Researcher: How does a small protein grip a surface where acidic side chains lie among aromatic rings and exposed backbone? That is the problem posed by this site on Immunity protein 26 from Bacillota.

The target sequence, possibly a single domain of the protein, is: MAKIIKYKIGDLFIVPLVDNLKGVGRVLNKNEDTILIELYKMKPITNILEFDYESVSNEKPIVIHWCYDDGIKKGIWEVFDNKPVLEEIEMPYFWYDDSGYKKYFISKGEWSSYRIKEDSIEIAKEDTNKYEPYGIGNEISERNRYIRRLCEKGLIN

The starting minibinder is: MSKIKIVKKLSNKIDPDGGQEQISLRILSILDSDKSKDFVKEFKKVKNEEDAIKLVKKFLKLL

The two are predicted to dock like this:
């Protein structure tokens, strides 16, 4: 019997990082088996009771990205609270290429939108490192992204 | 089967660790094209990662 954990928009979830350290994310939106998440810019904690939503949520999240919901459904990202999403979400740009590695673009369009090309801005290849890649992550790649961004900010080693 | 479920199934076969996140976008471009029906028919025959990669590459060349 497969155990499937349900969730809703606004759910706060624990992201296991390195060692016993934890970060926190929030479900911003849902499209079928995918979720738009935000991952908070914070010093990782060892006990979820240390999490101070008001303090952490006042800063710009370190990651906003679309990913599969399997992290929550499988219980890897434990849901522990809910903060309803009442605000308008300011989407970051994501980068992609033309599949021929000749042209590079950024877009804010949802990954599910077939209009990505209409909203795109062409950029230089070297500028892609300023943006998260367009696409749908999973619990492994989003954890690794979170660790990388926290490390870049000096919040973990 | 919905577009998102097909993308998820193929992404899990091709890129289980999520390191090639743009593979999902490439699969979506095929599914949004006039090649979608042919792609879905061949997708149902895919049994392993090697065949999944070949299928995606084949259809990207047709776009």
């Amino acid at each position: 019997m497969a155990k499937i954990i349900k969730y809703k928009i606004g759910d706060l979830f624990i992201v296991p990082l390195v060692d016993n350290l934890k970060g926190v994310g929030r479900v911003l939106n849902k499209n079928e088996d995918t979720i738009l998440i935000e991952l908070y810019k914070m010093k990782p904690i060892t006990n979820i009771l240390e999490f101070d939503y008001e303090s952490v949520s006042n800063e710009k999240p370190i990651v906003i990205h679309w990913c599969y919901d399997d992290g929550i459904k499988k219980g890897i990202w434990e849901v522990f609270d809910n903060k309803p999403v009442l605000e308008e979400i300011e989407m970051p740009y994501f980068w992609y290429d033309d599949s021929g590695y000749k042209k590079y673009f950024i877009s804010k369009g949802e990954w599910s939108s077939y209009r990505i090309k209409e909203d795109s801005i062409e950029i230089a290849k070297e500028d892609t490192n300023k943006y998260e890649p367009y696409g749908i992550g999973n619990e492994i790649s989003e954890r690794n992204r979170y660790i990388r961004r926290l490390c870049e900010k000096g919040l973990i080693n | 089967m919905s577009k998102i479920k097909i993308v998820k199934k193929l992404s899990n076969k091709i890129d289980p660790d999520g390191g090639q996140e743009q593979i999902s976008l490439r699969i979506l471009s095929i599914l949004d094209s006039d090649k979608s029906k042919d792609f879905v028919k061949e997708f149902k025959k895919v049994k392993n990662e090697e065949d999944a990669i070949k299928l995606v590459k084949k259809f990207l060349k047709l776009l």

Modeller: It has to complement the charges, cover nonpolar surface and replace the hydrogen bonds that buried polar groups lose with water. Every structure and binding effect discussed here is computed; none is measured.

Researcher: Take the binder variant with K to H at position 8, D to N at position 32 and D to P at position 34. Is it a stronger binder?

Modeller: Yes, it is predicted to be stronger, and it becomes the best design so far. In the binder's first helix, K8 forms a salt bridge with target D70 but sits near the target's positive K73. H8 keeps the contact with target D33 and Y68, hydrogen-bonds to D33 and D70, and plausibly eases that repulsion. Binder N12 also gains a hydrogen bond to target D70. Binder position 32 still lies against target Y114, and position 34 has no lasting contact. No single swap can take the credit.

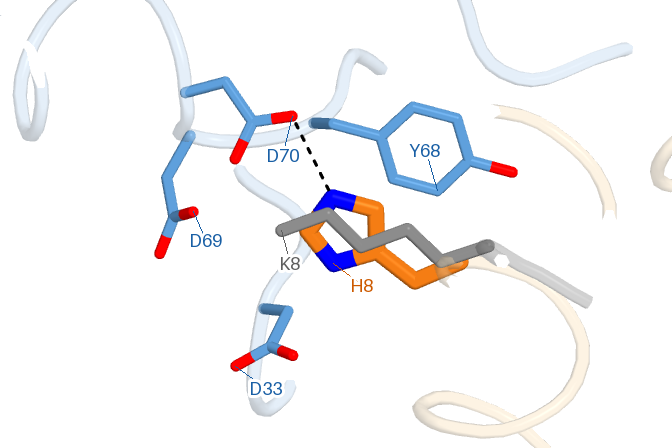
K to H at position 8, with the old side chain in gray, the new one in orange and target D33, Y68, D69 and D70 in blue. Throughout, dashed lines are the polar contacts of just the one model drawn; the text goes by what most predictions agree on, which may be fewer bonds.

Researcher: Building on that, judge I to F at position 4, R to Y at position 26 and L to I at position 28. Does binding drop?

Modeller: Yes, predicted binding drops. In the binder's second helix, Y26 replaces a salt bridge to target D97 with a hydrogen bond, and I28 only grazes target S112, where leucine rests against both W111 and S112. Binder F4 still meets target E32 and W111. The second-helix losses may outweigh contacts gained elsewhere.

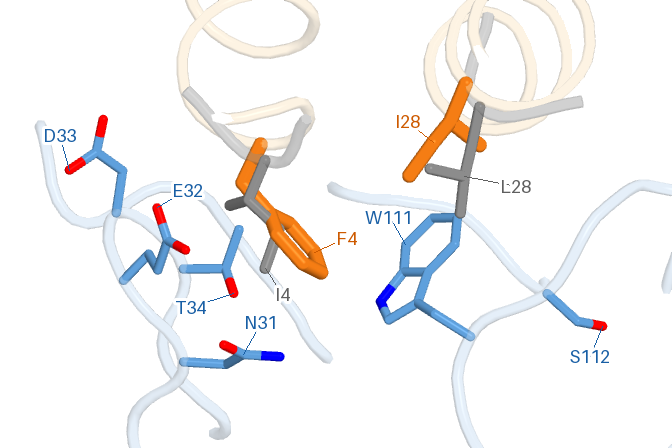
I to F at position 4 and L to I at position 28, with target N31, E32, W111 and S112.

Researcher: Rate D to E at position 51 with I to V at position 53: helps, hurts, or neutral?

Modeller: It helps in the prediction, and both swaps are kept. They sit in the binder's fourth helix, and neither position holds a contact with the target before or after. The contacts don't explain the gain.

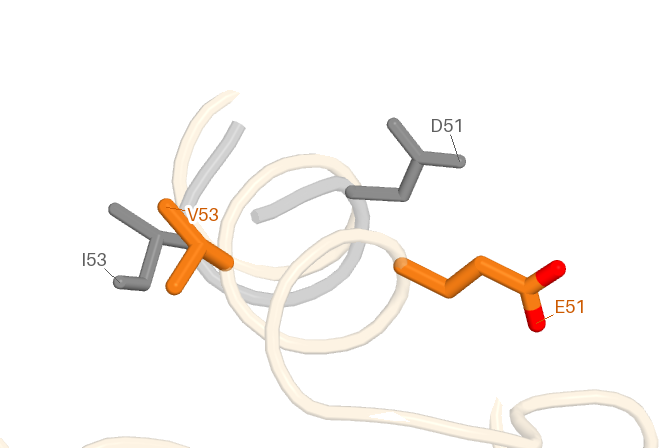
D to E at position 51 and I to V at position 53, with no target residue near enough to draw.

Researcher: Does V to W at position 7, with H to Y at position 8 and L to I at position 25, make a stronger binder?

Modeller: No, it is predicted to be far weaker, with no reliable placement on the target. In the best design so far, V7 touches target W111, H8 hydrogen-bonds to target D33 and D70, and L25 meets target Y134. Larger rings may crowd the first helix's binding face, but any of the swaps could be responsible.

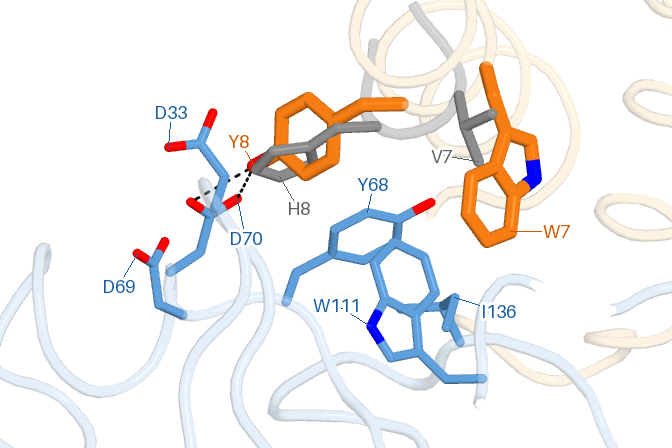
H to Y at position 8 and V to W at position 7, with target D33, Y68, D70 and W111.

Researcher: Judge E to K at position 49. Does binding drop?

Modeller: No, predicted binding climbs, making this the best design so far. This fourth-helix position has no stable target contact with either side chain, and binder N32 actually loses its contact with target Y114. A more positive binder might suit an acidic site, but no direct contact accounts for the gain.

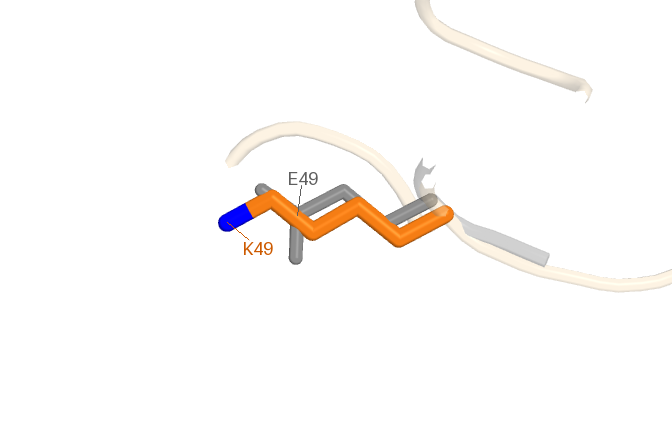
E to K at position 49, with no target residue near enough to draw.

Researcher: How do you rate I to R at position 4, E to D at position 21 and Q to N at position 22?

Modeller: They hurt predicted binding badly, leaving no trustworthy bound structure. Binder I4 normally lies against target E32 and W111. In the second helix, E21 bonds to target I136, S141 and R145, while Q22 hydrogen-bonds to the backbone of target W95. Shortening both side chains may put partners out of reach, and arginine brings charge to a nonpolar contact, but these effects can't be separated here.

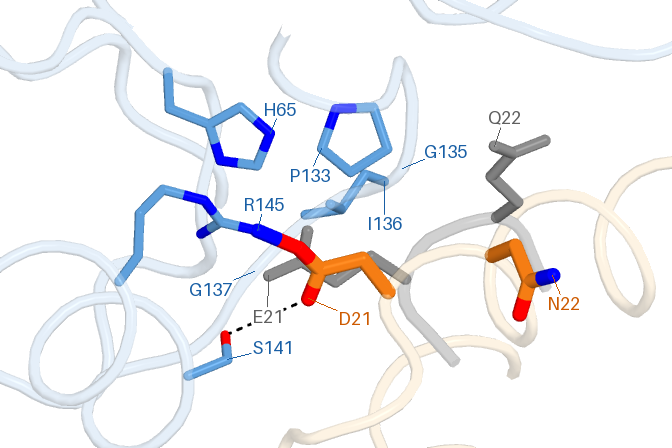
E to D at position 21 and Q to N at position 22, with target I136, G137, S141 and R145.

Researcher: Is the variant with only R to Q at position 26 stronger?

Modeller: No, it is modelled as weaker. Binder R26 forms a salt bridge with target D97, whereas the shorter, neutral glutamine finds no lasting partner. That suggests the charge pair matters, in line with the tyrosine variant.

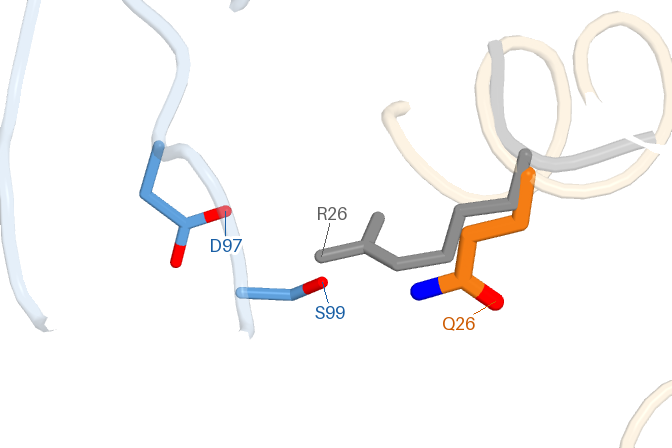
R to Q at position 26, with target D97 and S99.

Researcher: Does binding drop with D to S at position 17 and E to D at position 21?

Modeller: Yes, it is expected to drop. Binder loop position 17 only brushes the target either way. D21 keeps the salt bridge to target R145 but loses the hydrogen bonds to I136 and S141, and binder Q22 lets go of the target's W95 backbone. Charge alone seems insufficient at position 21, although that swap isn't isolated.

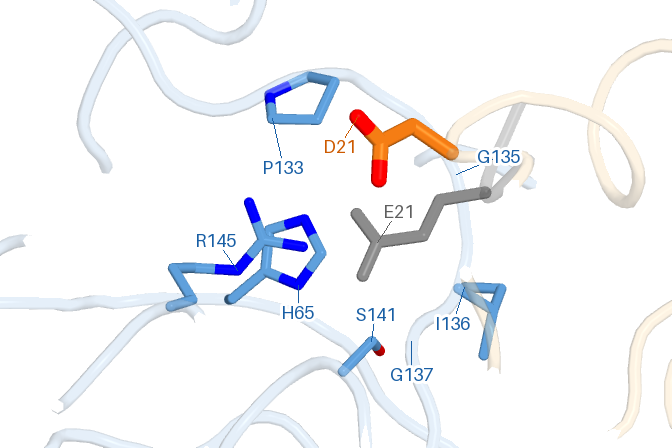
E to D at position 21, with target P133, I136, S141 and R145.

Researcher: Rate K to H at position 5 with V to F at position 7.

Modeller: The pair hurts greatly in the prediction, and the binder has no dependable docked position. Histidine, being mostly neutral, is a poor substitute in K5's salt bridge to target D33. Phenylalanine may be too bulky where V7 meets target W111. Either could explain the loss.

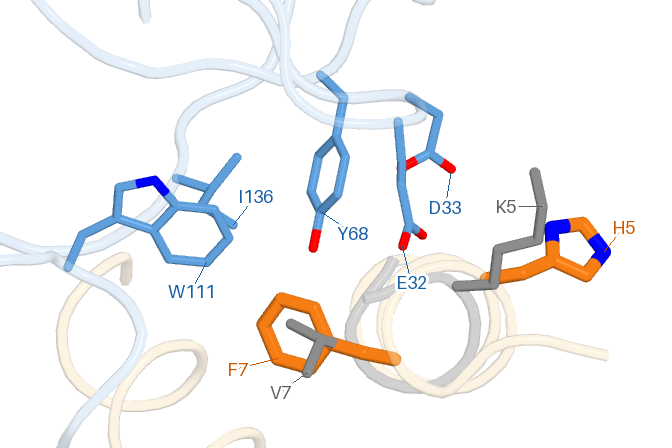
V to F at position 7 and K to H at position 5, with target E32, D33, Y68 and W111.

Researcher: Is the binder stronger with H to R at position 8 and N to E at position 12?

Modeller: No, it is computed to be weaker. R8 makes salt bridges to target D33 and D69 but brings positive charge back near K73. Binder E12 loses asparagine's hydrogen bond to target D70, an unwelcoming partner for another acid. New salt bridges evidently don't guarantee a net gain.

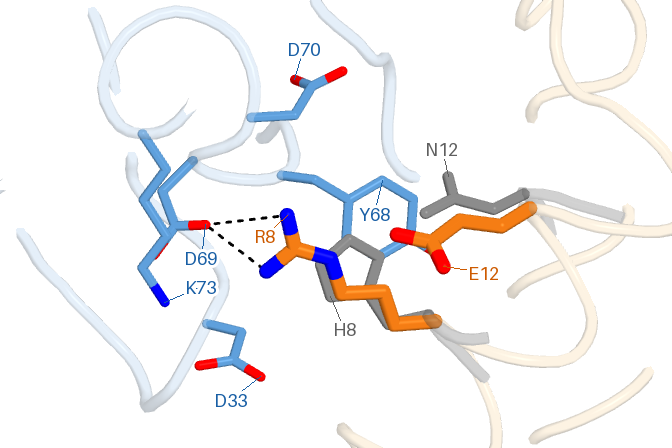
H to R at position 8 and N to E at position 12, with target D33, D69, D70 and K73.

Researcher: Judge S to E at position 2 with R to F at position 26. Does binding fall?

Modeller: Yes, predicted binding falls sharply. S2, in the binder's opening loop, hydrogen-bonds to target E32; glutamate instead sets one negative charge against another. F26 gives up the salt bridge to target D97, and binder Q22 loses its bond to the target's W95 backbone. Both swaps plausibly worsen the charge match.

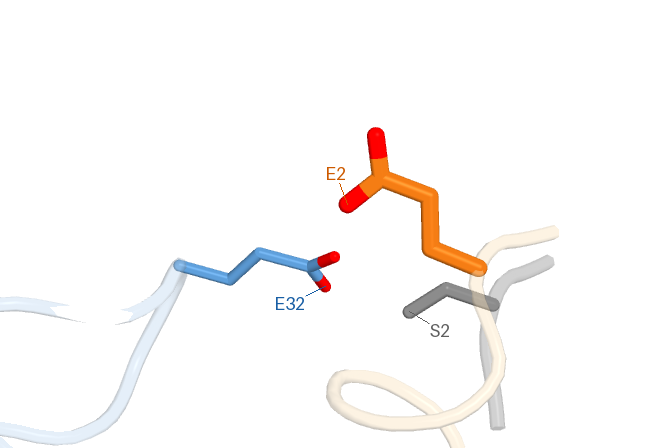
S to E at position 2, with target E32.

Researcher: V to I at position 7 with P to Q at position 16: helps, hurts, or neutral?

Modeller: About neutral, as predicted, so neither swap is kept. I7 still rests on target W111. The backbone hydrogen bond from binder loop position 16 to target N138 disappears, but neighboring binder D15 makes one instead, which may compensate.

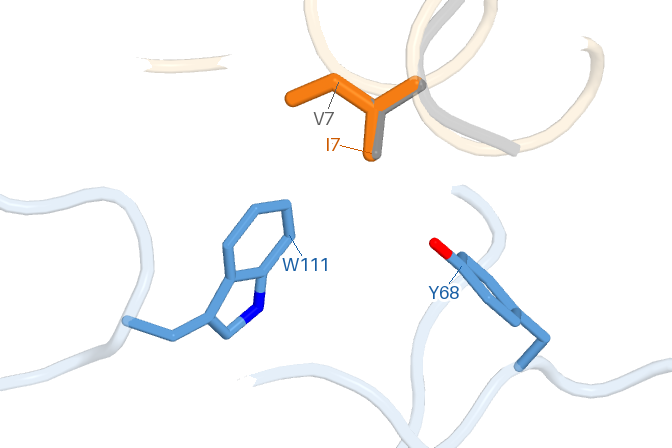
V to I at position 7, with target Y68 and W111.

Researcher: Does I to K at position 4, by itself, give a stronger binder?

Modeller: No, the prediction is a much weaker one. Lysine stays against target E32 and gains a hydrogen bond to N31, but loses W111. Binder Q22 also loses its hydrogen bond to target W95. Despite the nearby acids, this position appears to need nonpolar contact with the tryptophan more than positive charge.

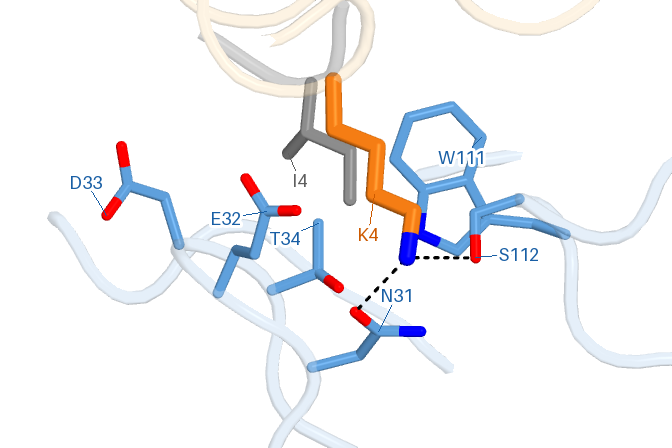
I to K at position 4, with target N31, E32 and W111.

Researcher: Judge S to N at position 2, H to D at position 8 and E to N at position 21. Does binding drop?

Modeller: Yes, modelled binding drops steeply, and no convincing complex emerges. Aspartate would put negative charge beside target D33 and D70, where H8 makes hydrogen bonds. Binder N21 lacks both glutamate's reach and its charge for target R145. Those are likely causes, though the swap at position 2 may contribute.

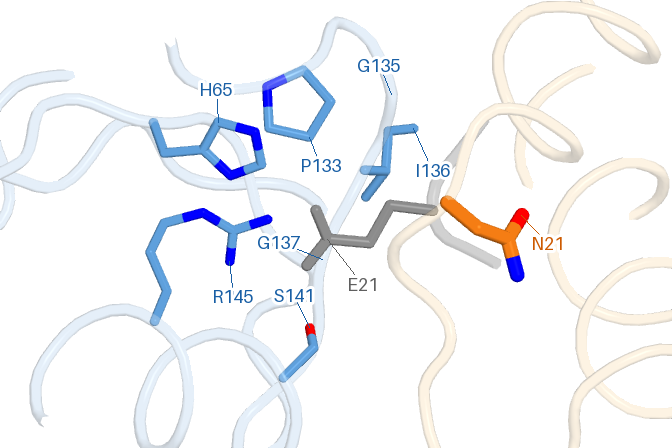
E to N at position 21, with target I136, G137, S141 and R145.

Researcher: Rate S to N at position 2 with E to Q at position 21.

Modeller: It hurts predicted binding. Binder N2 preserves the hydrogen bond to target E32, but Q21 holds none of glutamate's contacts despite its similar size. That points to the missing charge, even though E21 sits near the target's acidic E142.

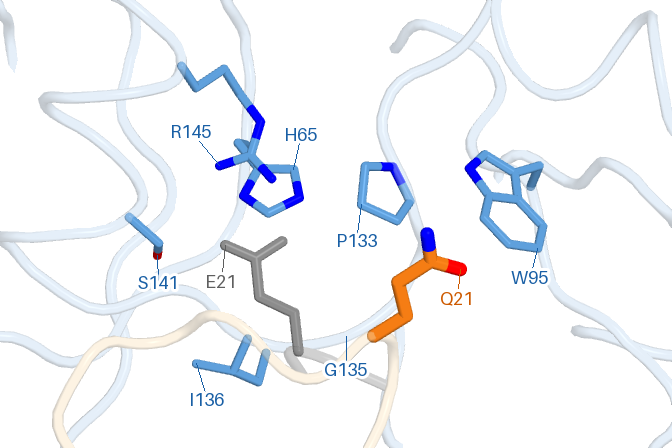
E to Q at position 21, with target I136, S141 and R145.

Researcher: Is the variant with L to A at position 28 stronger?

Modeller: No, it is predicted to be weaker. Leucine reaches from the second helix to target W111 and S112, while alanine merely skims target Y114. As with isoleucine here, losing the tryptophan contact is a likely cost.

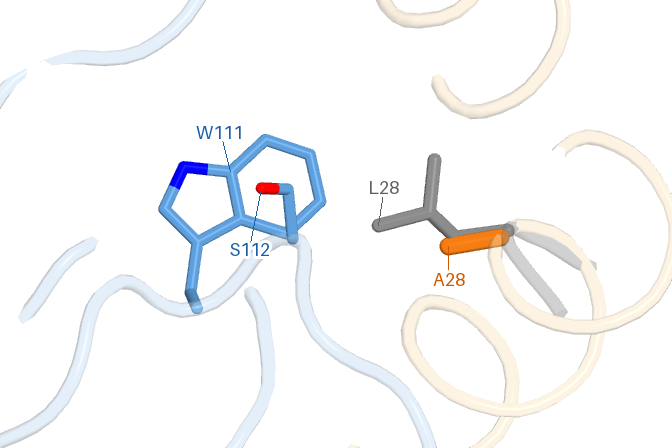
L to A at position 28, with target W111 and S112.

Researcher: Which design comes out best overall?

Modeller: The one carrying K to H at position 8, D to N at position 32, D to P at position 34, E to K at position 49, D to E at position 51 and I to V at position 53. It is predicted to bind far better than the start, with a confidently modelled interface.

Its sequence is: MSKIKIVHKLSNKIDPDGGQEQISLRILSILNSPKSKDFVKEFKKVKNKEEAVKLVKKFLKLL

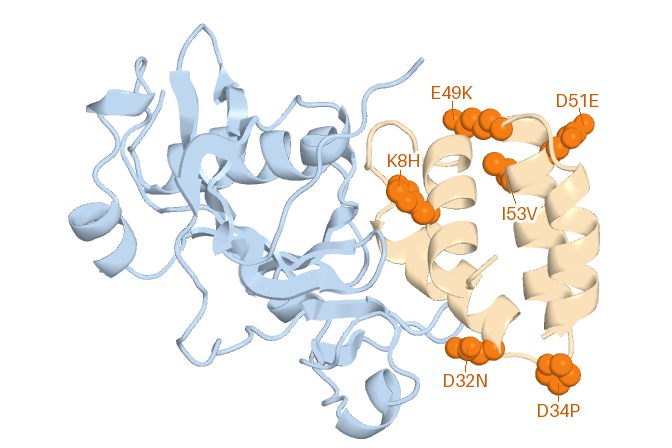
The whole final complex, with the target in pale blue, the binder in pale orange and side chains that differ from the start as orange spheres.

Researcher: So what does this target want from a binder?

Modeller: The predictions favor aliphatic side chains around target W111, supplied by binder I4, V7 and L28, with isoleucine apparently tolerated at position 7. They favor hydrogen-bond donors or positive charges facing the target's acids: binder S2 for E32, binder K5 for D33, binder H8 and N12 for D70, and binder R26 for D97. At binder position 21 they favor glutamate, whose length and charge together seem to suit target S141 and R145, with binder Q22 reaching the target's W95 backbone. The fourth-helix swaps are also favored, for reasons the contacts don't reveal.

Single swaps argue against lysine at position 4, glutamine at 26 and alanine at 28. Less certainly, the combined swaps argue against large rings at position 7, acids at 2, 8 or 12, a long positive side chain at 8 near target K73, and anything shorter or uncharged at 21.